A glutamate on a helix of the target, a putative 2OG-Fe(II) oxygenase from Paracoccaceae, lay within reach of four side chains of the starting nanobody. Neighbouring target loops offered further acidic groups. All structures and binding outcomes described here were computed rather than measured.

Target sequence: MQQNSISITPAWPSMLFLCEWAEHATHAPNIVSHINELASGYNEPIASGVAKSAKPAKGLIESPLNLFTTTKNESLLKLVNWISNSVKVAVSKVNGDQVPPERLQLEFSQSWFHITNDGGFHDAHTHGACSWCGIYYLVAGEAGEVSADGNAVAANGINRFYSPLSSGGLVRDYGNAYLGRGFLDVQPHDGRLVIFPSYLLHSALPYTGETDRIVMAFNTRTRAM

Starting nanobody: QVQLVETGGGLVQPGGSLKLSCAASGSISGLNGMGWYRQAPGKQRELVATMFSSGSINSEDSVKGRFTISRDNAKNTVYLQMNSLKPEDTAVYYCNAWEYRRRLKIYWGQGTQVTVSS

The two are predicted to dock like this:
Amino acid sequence: MQQNSISITPAWPSMLFLCEWAEHATHAPNIVSHINELASGYNEPIASGVAKSAKPAKGLIESPLNLFTTTKNESLLKLVNWISNSVKVAVSKVNGDQVPPERLQLEFSQSWFHITNDGGFHDAHTHGACSWCGIYYLVAGEAGEVSADGNAVAANGINRFYSPLSSGGLVRDYGNAYLGRGFLDVQPHDGRLVIFPSYLLHSALPYTGETDRIVMAFNTRTRAM
Amino acid sequence: QVQLVETGGGLVQPGGSLKLSCAASGSISGLNGMGWYRQAPGKQRELVATMFSSGSINSEDSVKGRFTISRDNAKNTVYLQMNSLKPEDTAVYYCNAWEYRRRLKIYWGQGTQVTVSS
């Protein structure tokens, strides 16, 4: 005798991974000192190249895009190693654990830091030529607050990720209630890593605080060995 | 507010030496470090050497062994001893200072010209 049943299959879900680095407090002072030393030499926008050269928005300092691949700082190298392993775990999981993390080879195609204050922000964007990206909160500062529903109740320095499902004119009935407002906000927290797919549109909302907001961002590609 | 005054630049022959000085004044108790950068005509400003308040030093590979950063804490002054100078060292040399207790603040001197030529 057959009975009624319901099964649930996610169809190409967008995934966000949240990771906490247990060694953050041990290494953060050295990394912060190193990042500020590097930043002390930046008077002009680093991205002021010929193609799309513009001064950075007030309140933003961006490093060259090769931070993780060129650093000699021992504490930052430990962080980079932990980040690499975390991304490999995320990639293994989204691929059904068919290739374990230790058999994945990860490449950082770009890596940089941002120091933000005085209303500095990042417009919504995606990343090209990579599959998985991340943001590490070295210093969250006086970041805003995200409610349990995943939306900011105070927006200062929040990273916002936008649903790719907003195209197509969705009706606003209870059937679409699970889609929320079409975005998810990530709570900044010292030592937190957010790993997300490169296709997700995301932004950093304006930040002003007594303490600078310092994040490290990166783009990755992965091969199975 | 921090003011930085560089002195000691000038014209020197290849193989010669110069010693640059950078005196810091103003609200200097919070500084995390001071350093030297240089900018040749048509080129981007580049790091030469930095010194943290702790005494730790970081210097560019291209000047290691030839340039030495040092300081006199009583005078709040950092020095750049430049030996075995080459025409490629010709640039405006800038002193900077920074603090990041809560927010990064960067202070720059006006620069001093160093010219290495026959």
């Amino acid at each position: 005798m057959q009975q009624n049943s319901i099964s649930i299959t996610p169809a190409w879900p967008s995934m966000l991974f949240l990771c906490e680095w247990a060694e953050h407090a041990t290494h953060a002072p050295n990394i912060v000192s190193h990042i500020n030393e590097l930043a002390s030499g930046y008077n002009e926008p680093i991205a002021s190249g010929v193609a799309k050269s513009a001064k950075p928005a007030k309140g933003l300092i961006e490093s060259p895009l090769n931070l993780f691949t060129t650093t000699k700082n021992e504490s930052l190298l430990k962080l980079v190693n932990w980040i690499s392993n975390s991304v490999k775990v995320a990639v293994s999981k989204v691929n059904g654990d068919q290739v374990p993390p230790e058999r994945l080879q990860l490449e950082f195609s770009q890596s940089w830091f941002h120091i933000t204050n005085d209303g500095g922000f990042h417009d919504a964007h995606t990343h090209g030529a990579c599959s998985w990206c991340g943001i590490y909160y070295l210093v969250a500062g006086e970041a805003g607050e995200v409610s349990a529903d995943g939306n900011a109740v105070a927006a200062n320095g929040i990273n916002r990720f936008y649903s790719p499902l907003s195209s197509g004119g969705l009706v606003r009935d209870y059937g679409n209630a699970y889609l929320g407002r079409g975005f998810l906000d990530v709570q900044p927290h010292d030592g937190r890593l957010v790993i997300f797919p490169s296709y997700l549109l995301h932004s950093a909302l304006p930040y002003t605080g007594e303490t600078d907001r310092i994040v490290m961002a990166f783009n990755t590609r992965t091969r199975a060995m | 507010q921090v003011q930085l005054v560089e002195t000691g630049g000038g014209l020197v022959q290849p193989g010669g030496s110069l010693k640059l000085s950078c005196a810091a004044s103003g609200s200097i108790s919070g500084l995390n470090g001071m350093g030297w950068y240089r900018q040749a005509p048509g080129k981007q400003r580049e790091l030469v050497a930095t010194m943290f308040s702790s005494g730790s030093i970081n210097s560019e590979d291209s000047v290691k062994g030839r340039f030495t950063i040092s300081r006199d804490n009583a005078k709040n002054t950092v020095y750049l001893q430049m030996n075995s100078l080459k025409p490629e060292d010709t640039a405006v040399y800038y002193c900077n200072a920074w603090e990041y207790r809560r927010r990064l603040k960067i202070y720059w001197g006006q620069g001093t010209q160093v010219t290495v030529s026959s």

Residues are numbered sequentially along each chain, without an antibody numbering scheme. The glutamate was the target's Glu37. Each mutant was made from the incumbent, the best design up to that point, and compared with it.

## F52I in CDR2

With F52I, the binder was predicted to hold the target more tightly. Phe52 had packed against the target's Glu37, whereas Ile52 only grazed Glu37 and Ser33. The binder's Thr50 now packed on Glu37, and its Tyr37 gained a hydrogen bond to the backbone of the target's Gly41. The binder's Asn58 lost its hydrogen bond to Glu37, and its Arg103 a salt bridge to the target's Asp212. The smaller side chain may have let its neighbours settle better against the helix. This mutant became the incumbent.

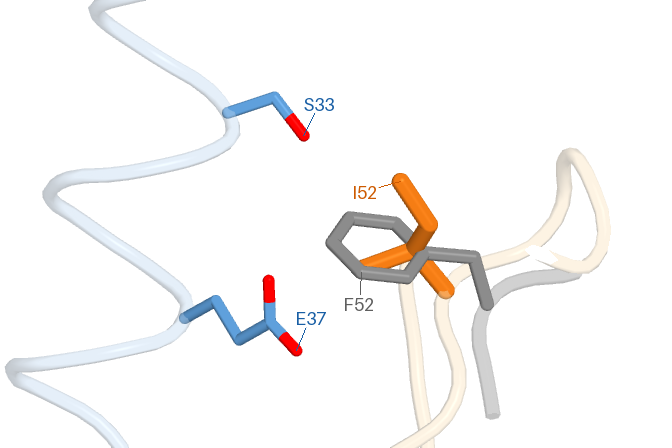
F52I beside the target's Ser33 and Glu37, with the old side chain gray, the new one orange and target residues blue. These views use one predicted model apiece and draw its polar contacts as dashes; a bond that most other predictions lack is treated as absent in the text.

## N96D in CDR3

N96D was likely to bind far less well than the incumbent. Asn96 had hydrogen-bonded to the backbone of the target's Ser40, and the mutant could not be placed with confidence. Aspartate keeps the shape of asparagine but cannot ordinarily donate a hydrogen bond, and its charge may have been unwelcome against this helix.

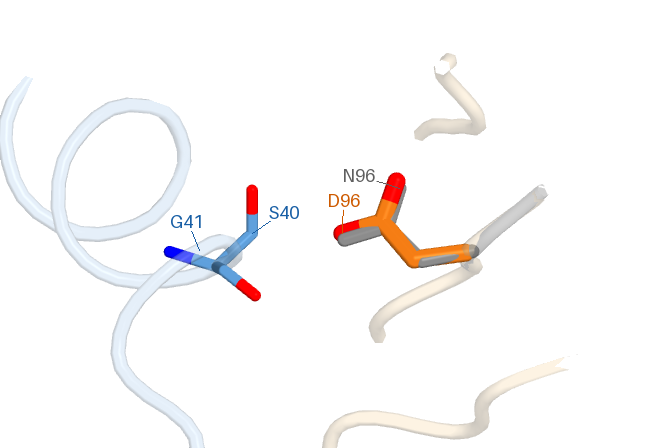
N96D laid onto the incumbent's pose, near the target's Ser40 and Gly41.

## Y100M in CDR3

Y100M sent predicted binding sharply down. Tyr100 had rested on Val32, Ser33 and Asn36 of the target helix and hydrogen-bonded to Ser33. Methionine yielded no dependable pose, perhaps because it offered neither a broad ring nor a good hydrogen-bonding group to this partly polar patch.

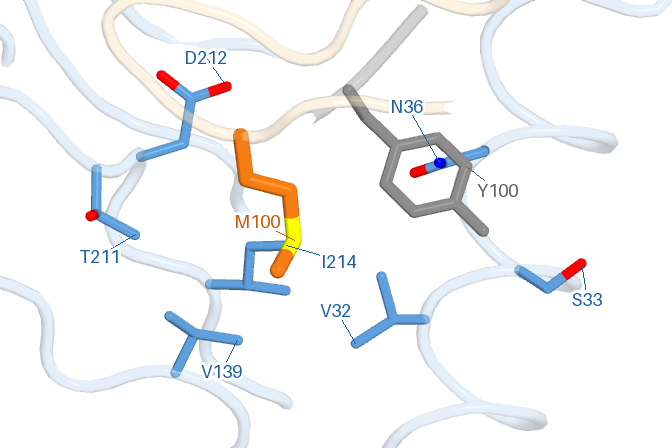
Y100M with the target's Val32, Ser33 and Asn36 and nearby residues including Asp212.

## R102Q in CDR3

R102Q amounted to a roughly neutral replacement for predicted binding. Arg102 had packed on Glu210 in a target loop; Gln102 instead packed on Thr211 and hydrogen-bonded to it. The main-chain hydrogen bond to the target's Asp212 survived, although the binder's Tyr100 lost its packing on Ser33. A positive charge thus seemed dispensable when another polar side chain could engage the loop. The incumbent kept its arginine.

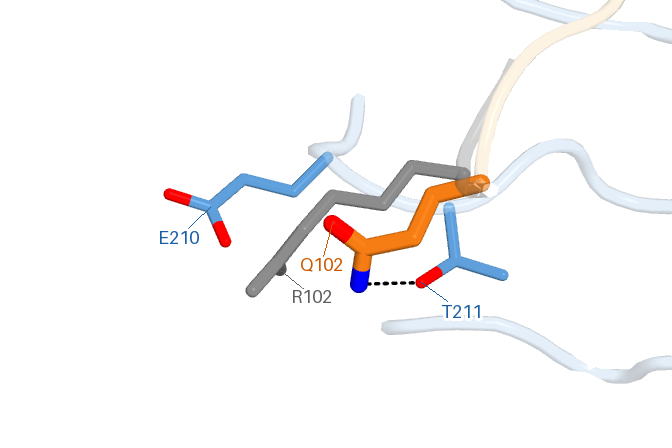
R102Q beside the target's Glu210 and Thr211.

## R103L in CDR3

R103L produced a much looser predicted binder than the incumbent. Arg103 had packed against the target's Asn117, Glu210 and Asp212 and formed a salt bridge with Asp118. With leucine, no reliable complex emerged. A shorter, nonpolar side chain presumably left this acidic cluster without a partner.

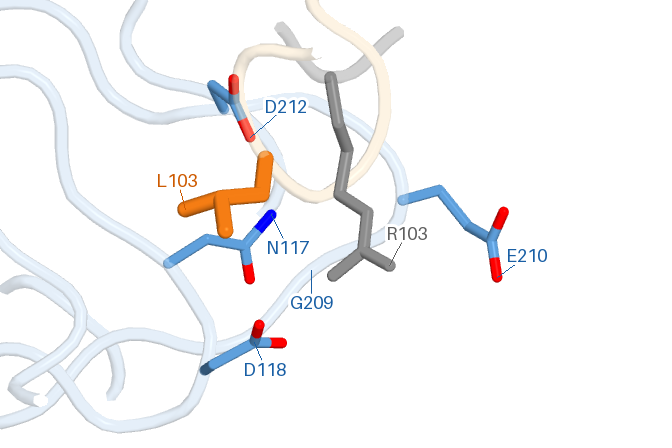
R103L among the target's Asn117, Asp118, Gly209, Glu210 and Asp212.

## R103Y in CDR3

Predicted affinity after R103Y was greatly reduced, and the binder's placement was uncertain. Tyrosine has both bulk and a hydrogen-bond donor, but it could not reproduce the salt bridge to the target's Asp118. This suggested that size and polarity were poor substitutes for a positive charge here.

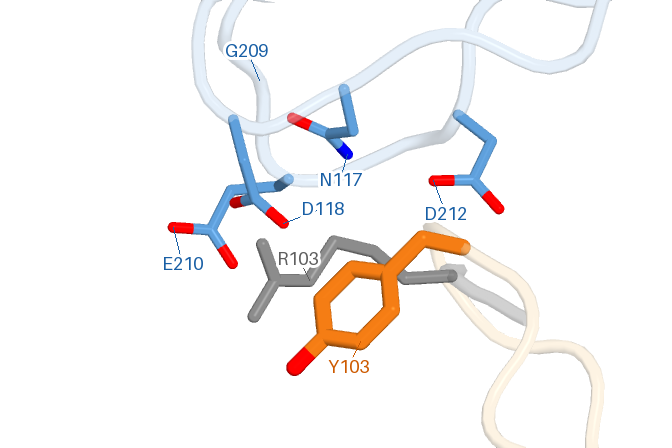
R103Y laid onto the incumbent's pose, among the target's Asn117, Asp118, Glu210 and Asp212.

## W98L in CDR3

With W98L, the binder appeared in the model to bind far less tightly. Trp98 had lain across the target's Glu37 and Ser40, about one helical turn apart. The mutant had no convincing pose, possibly because leucine could not cover that span as the flat indole ring had.

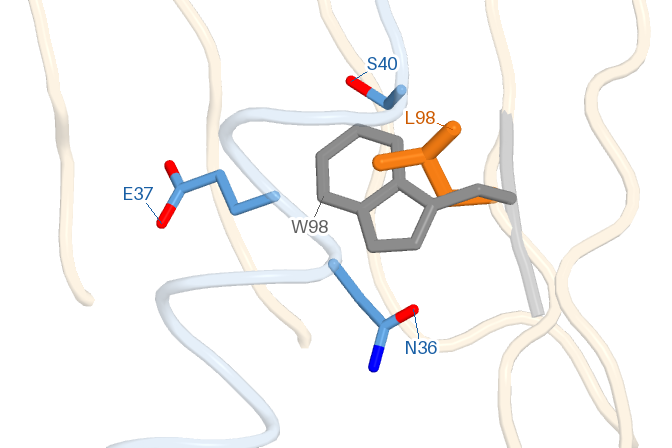
W98L laid onto the incumbent's pose, facing the target's Asn36, Glu37 and Ser40.

## R103P in CDR3

For R103P, the expected binding was far worse than the incumbent's, and no trustworthy pose was found. Like leucine and tyrosine, proline removed the charge that had paired with the target's Asp118. Its ring may also have constrained the backbone between the binder's Arg102 and Leu104, both of which had made main-chain hydrogen bonds to the target's Asp212.

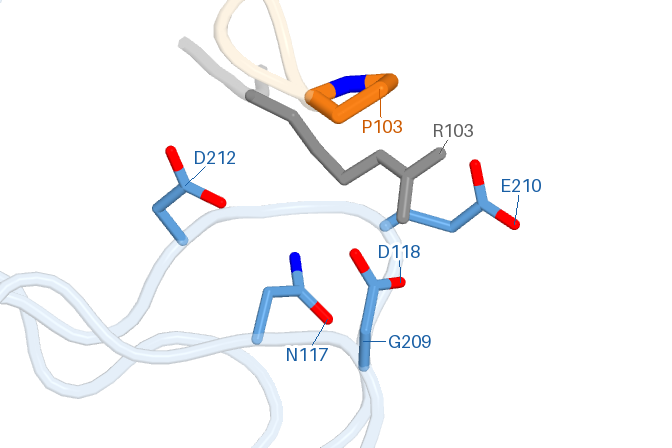
R103P laid onto the incumbent's pose, near the target's Asn117, Asp118, Glu210 and Asp212.

## Y100I in CDR3

Y100I brought a steep fall in predicted binding, and the complex could not be modelled with confidence. Isoleucine lacks a hydroxyl and branches close to the backbone. It probably could neither cover the target's Val32, Ser33 and Asn36 as tyrosine had nor compensate with a hydrogen bond.

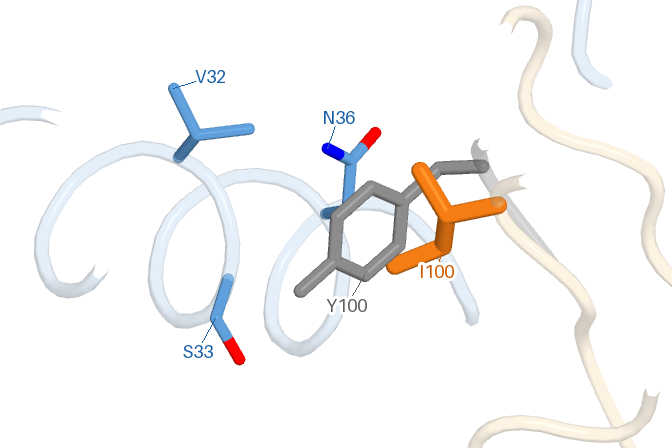
Y100I facing the target's Val32, Ser33 and Asn36.

## Y100L in CDR3

Y100L counted as a downgrade to predicted binding, though a milder one than Y100M or Y100I. Leu100 still packed on the target's Ser33 and Asn36, but the Val32 contact and the hydrogen bond to Ser33 were gone. The binder's Trp98 gained packing on Asn36, while its Leu104 lost contact with the target's Ala39. Leucine apparently preserved part of the fit with no polar interaction to make up the rest.

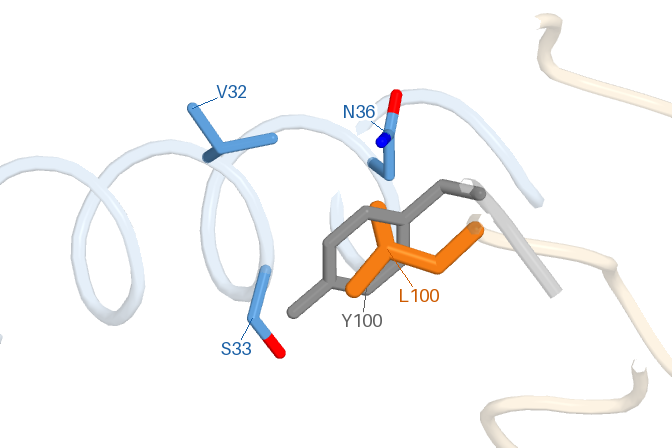
Y100L against the target's Val32, Ser33 and Asn36.

## R102V in CDR3

The R102V mutant was modelled as a far weaker binder than the incumbent. Val102 kept the main-chain hydrogen bond to the target's Asp212 but lost the packing on Glu210, and the binder shifted position. Unlike glutamine, valine made no substitute contact with Thr211, suggesting that this position needed some reach and polarity.

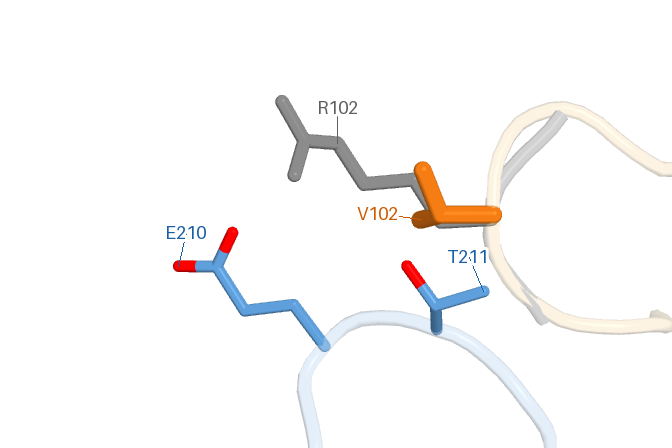
R102V near the target's Glu210 and Thr211.

## W98R in CDR3

Computed affinity dropped heavily after W98R. Arg98 packed on the target's Glu37 without forming a salt bridge, and no longer touched Ser40. The binder's Tyr100 and Leu104 also lost their packing on Ser33 and Ala39, respectively. Its Arg102 gained a salt bridge to the target's Glu142 and a hydrogen bond to Thr211, and its Arg103 regained the bridge to Asp212. These polar gains apparently could not repay the loss of the indole's broad contact with the helix.

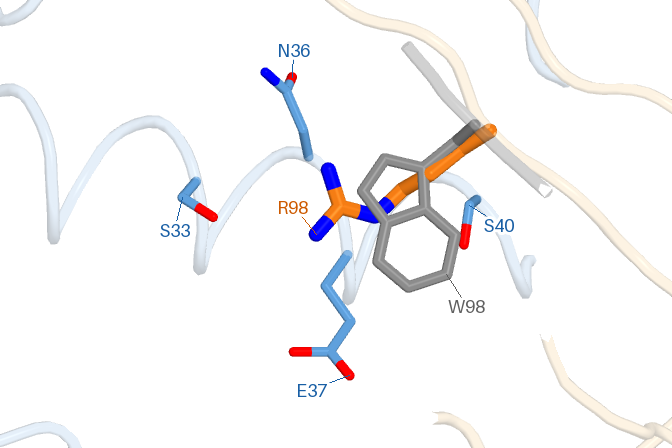
W98R facing the target's Ser33, Asn36, Glu37 and Ser40.

## Y100Q in CDR3

With Y100Q, the binder was predicted to hold the target about as tightly as the incumbent did. Gln100 gave up the contacts with the target's Val32 and Ser33, but packed on Asn36 and hydrogen-bonded to it. The binder's Arg103 also recovered its salt bridge to Asp212. An aromatic ring was therefore not indispensable, and hydrogen bonding may have distinguished glutamine from the three nonpolar replacements. The incumbent kept its tyrosine.

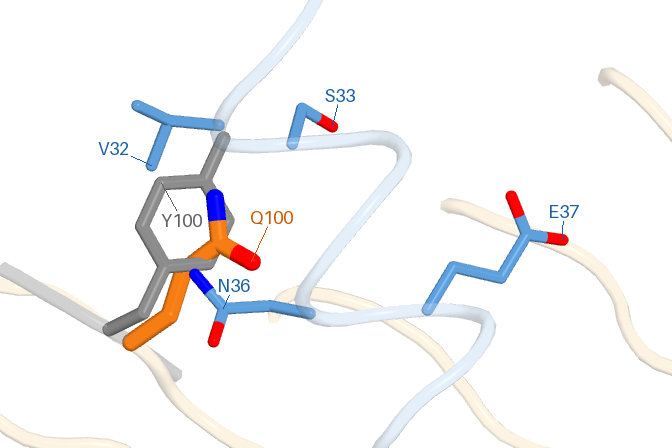
Y100Q beside the target's Val32, Ser33, Asn36 and Glu37.

## I106V in CDR3

I106V was predicted to bind better than the incumbent. Valine, one carbon smaller, packed on the target's Ser40 just as isoleucine had, while the binder's Tyr37 lost a hydrogen bond to that serine. The contacts did not explain the gain. The replacement was carried forward.

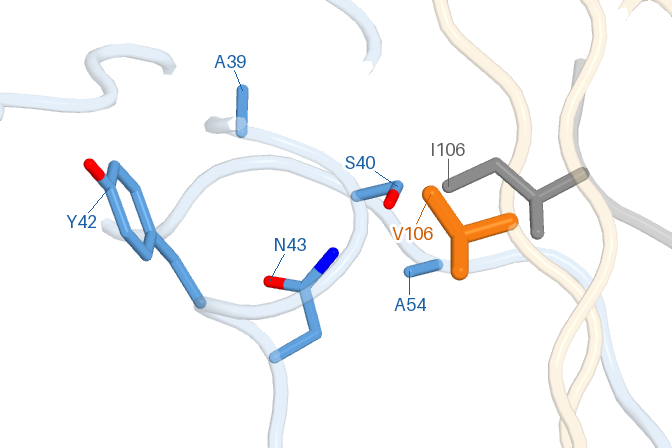
I106V near the target's Ala39, Ser40, Tyr42, Asn43 and Ala54.

## What the target favored

The best design was F52I/I106V. It was predicted to bind far better than the starting nanobody, with moderate confidence in the modelled interface.

Final nanobody: QVQLVETGGGLVQPGGSLKLSCAASGSISGLNGMGWYRQAPGKQRELVATMISSGSINSEDSVKGRFTISRDNAKNTVYLQMNSLKPEDTAVYYCNAWEYRRRLKVYWGQGTQVTVSS

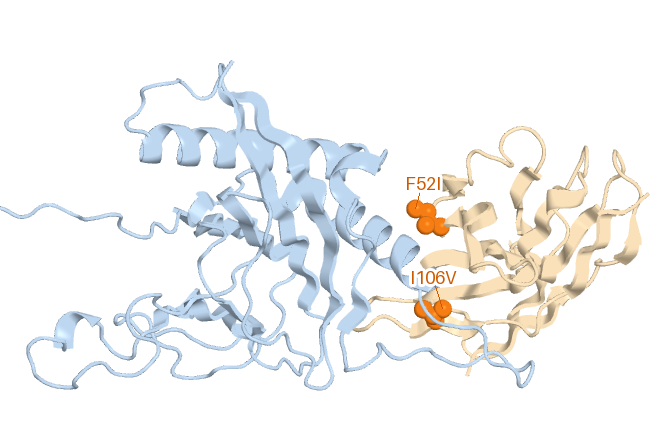
The final complex, with the target pale blue, the binder pale orange and the side chains that differ from the start as orange spheres.

On the target helix, the predictions favored the binder's broad Trp98 across Glu37 and Ser40, and its neutral Asn96 hydrogen-bonding to Ser40. Binder position 100 suited tyrosine or glutamine, although in the final model tyrosine packed there without its earlier hydrogen bond. At binder positions 52 and 106, the smaller isoleucine and valine were preferred.

At the acidic target loops, the predictions favored the binder's Arg103, which in the final complex bridged to both Asp118 and Asp212. Binder position 102 accepted a long polar side chain, charged or neutral. The replacements to avoid, by these predictions, were an acid at 96, leucine or arginine in place of Trp98, aliphatic side chains at 100, valine at 102, and uncharged residues at 103.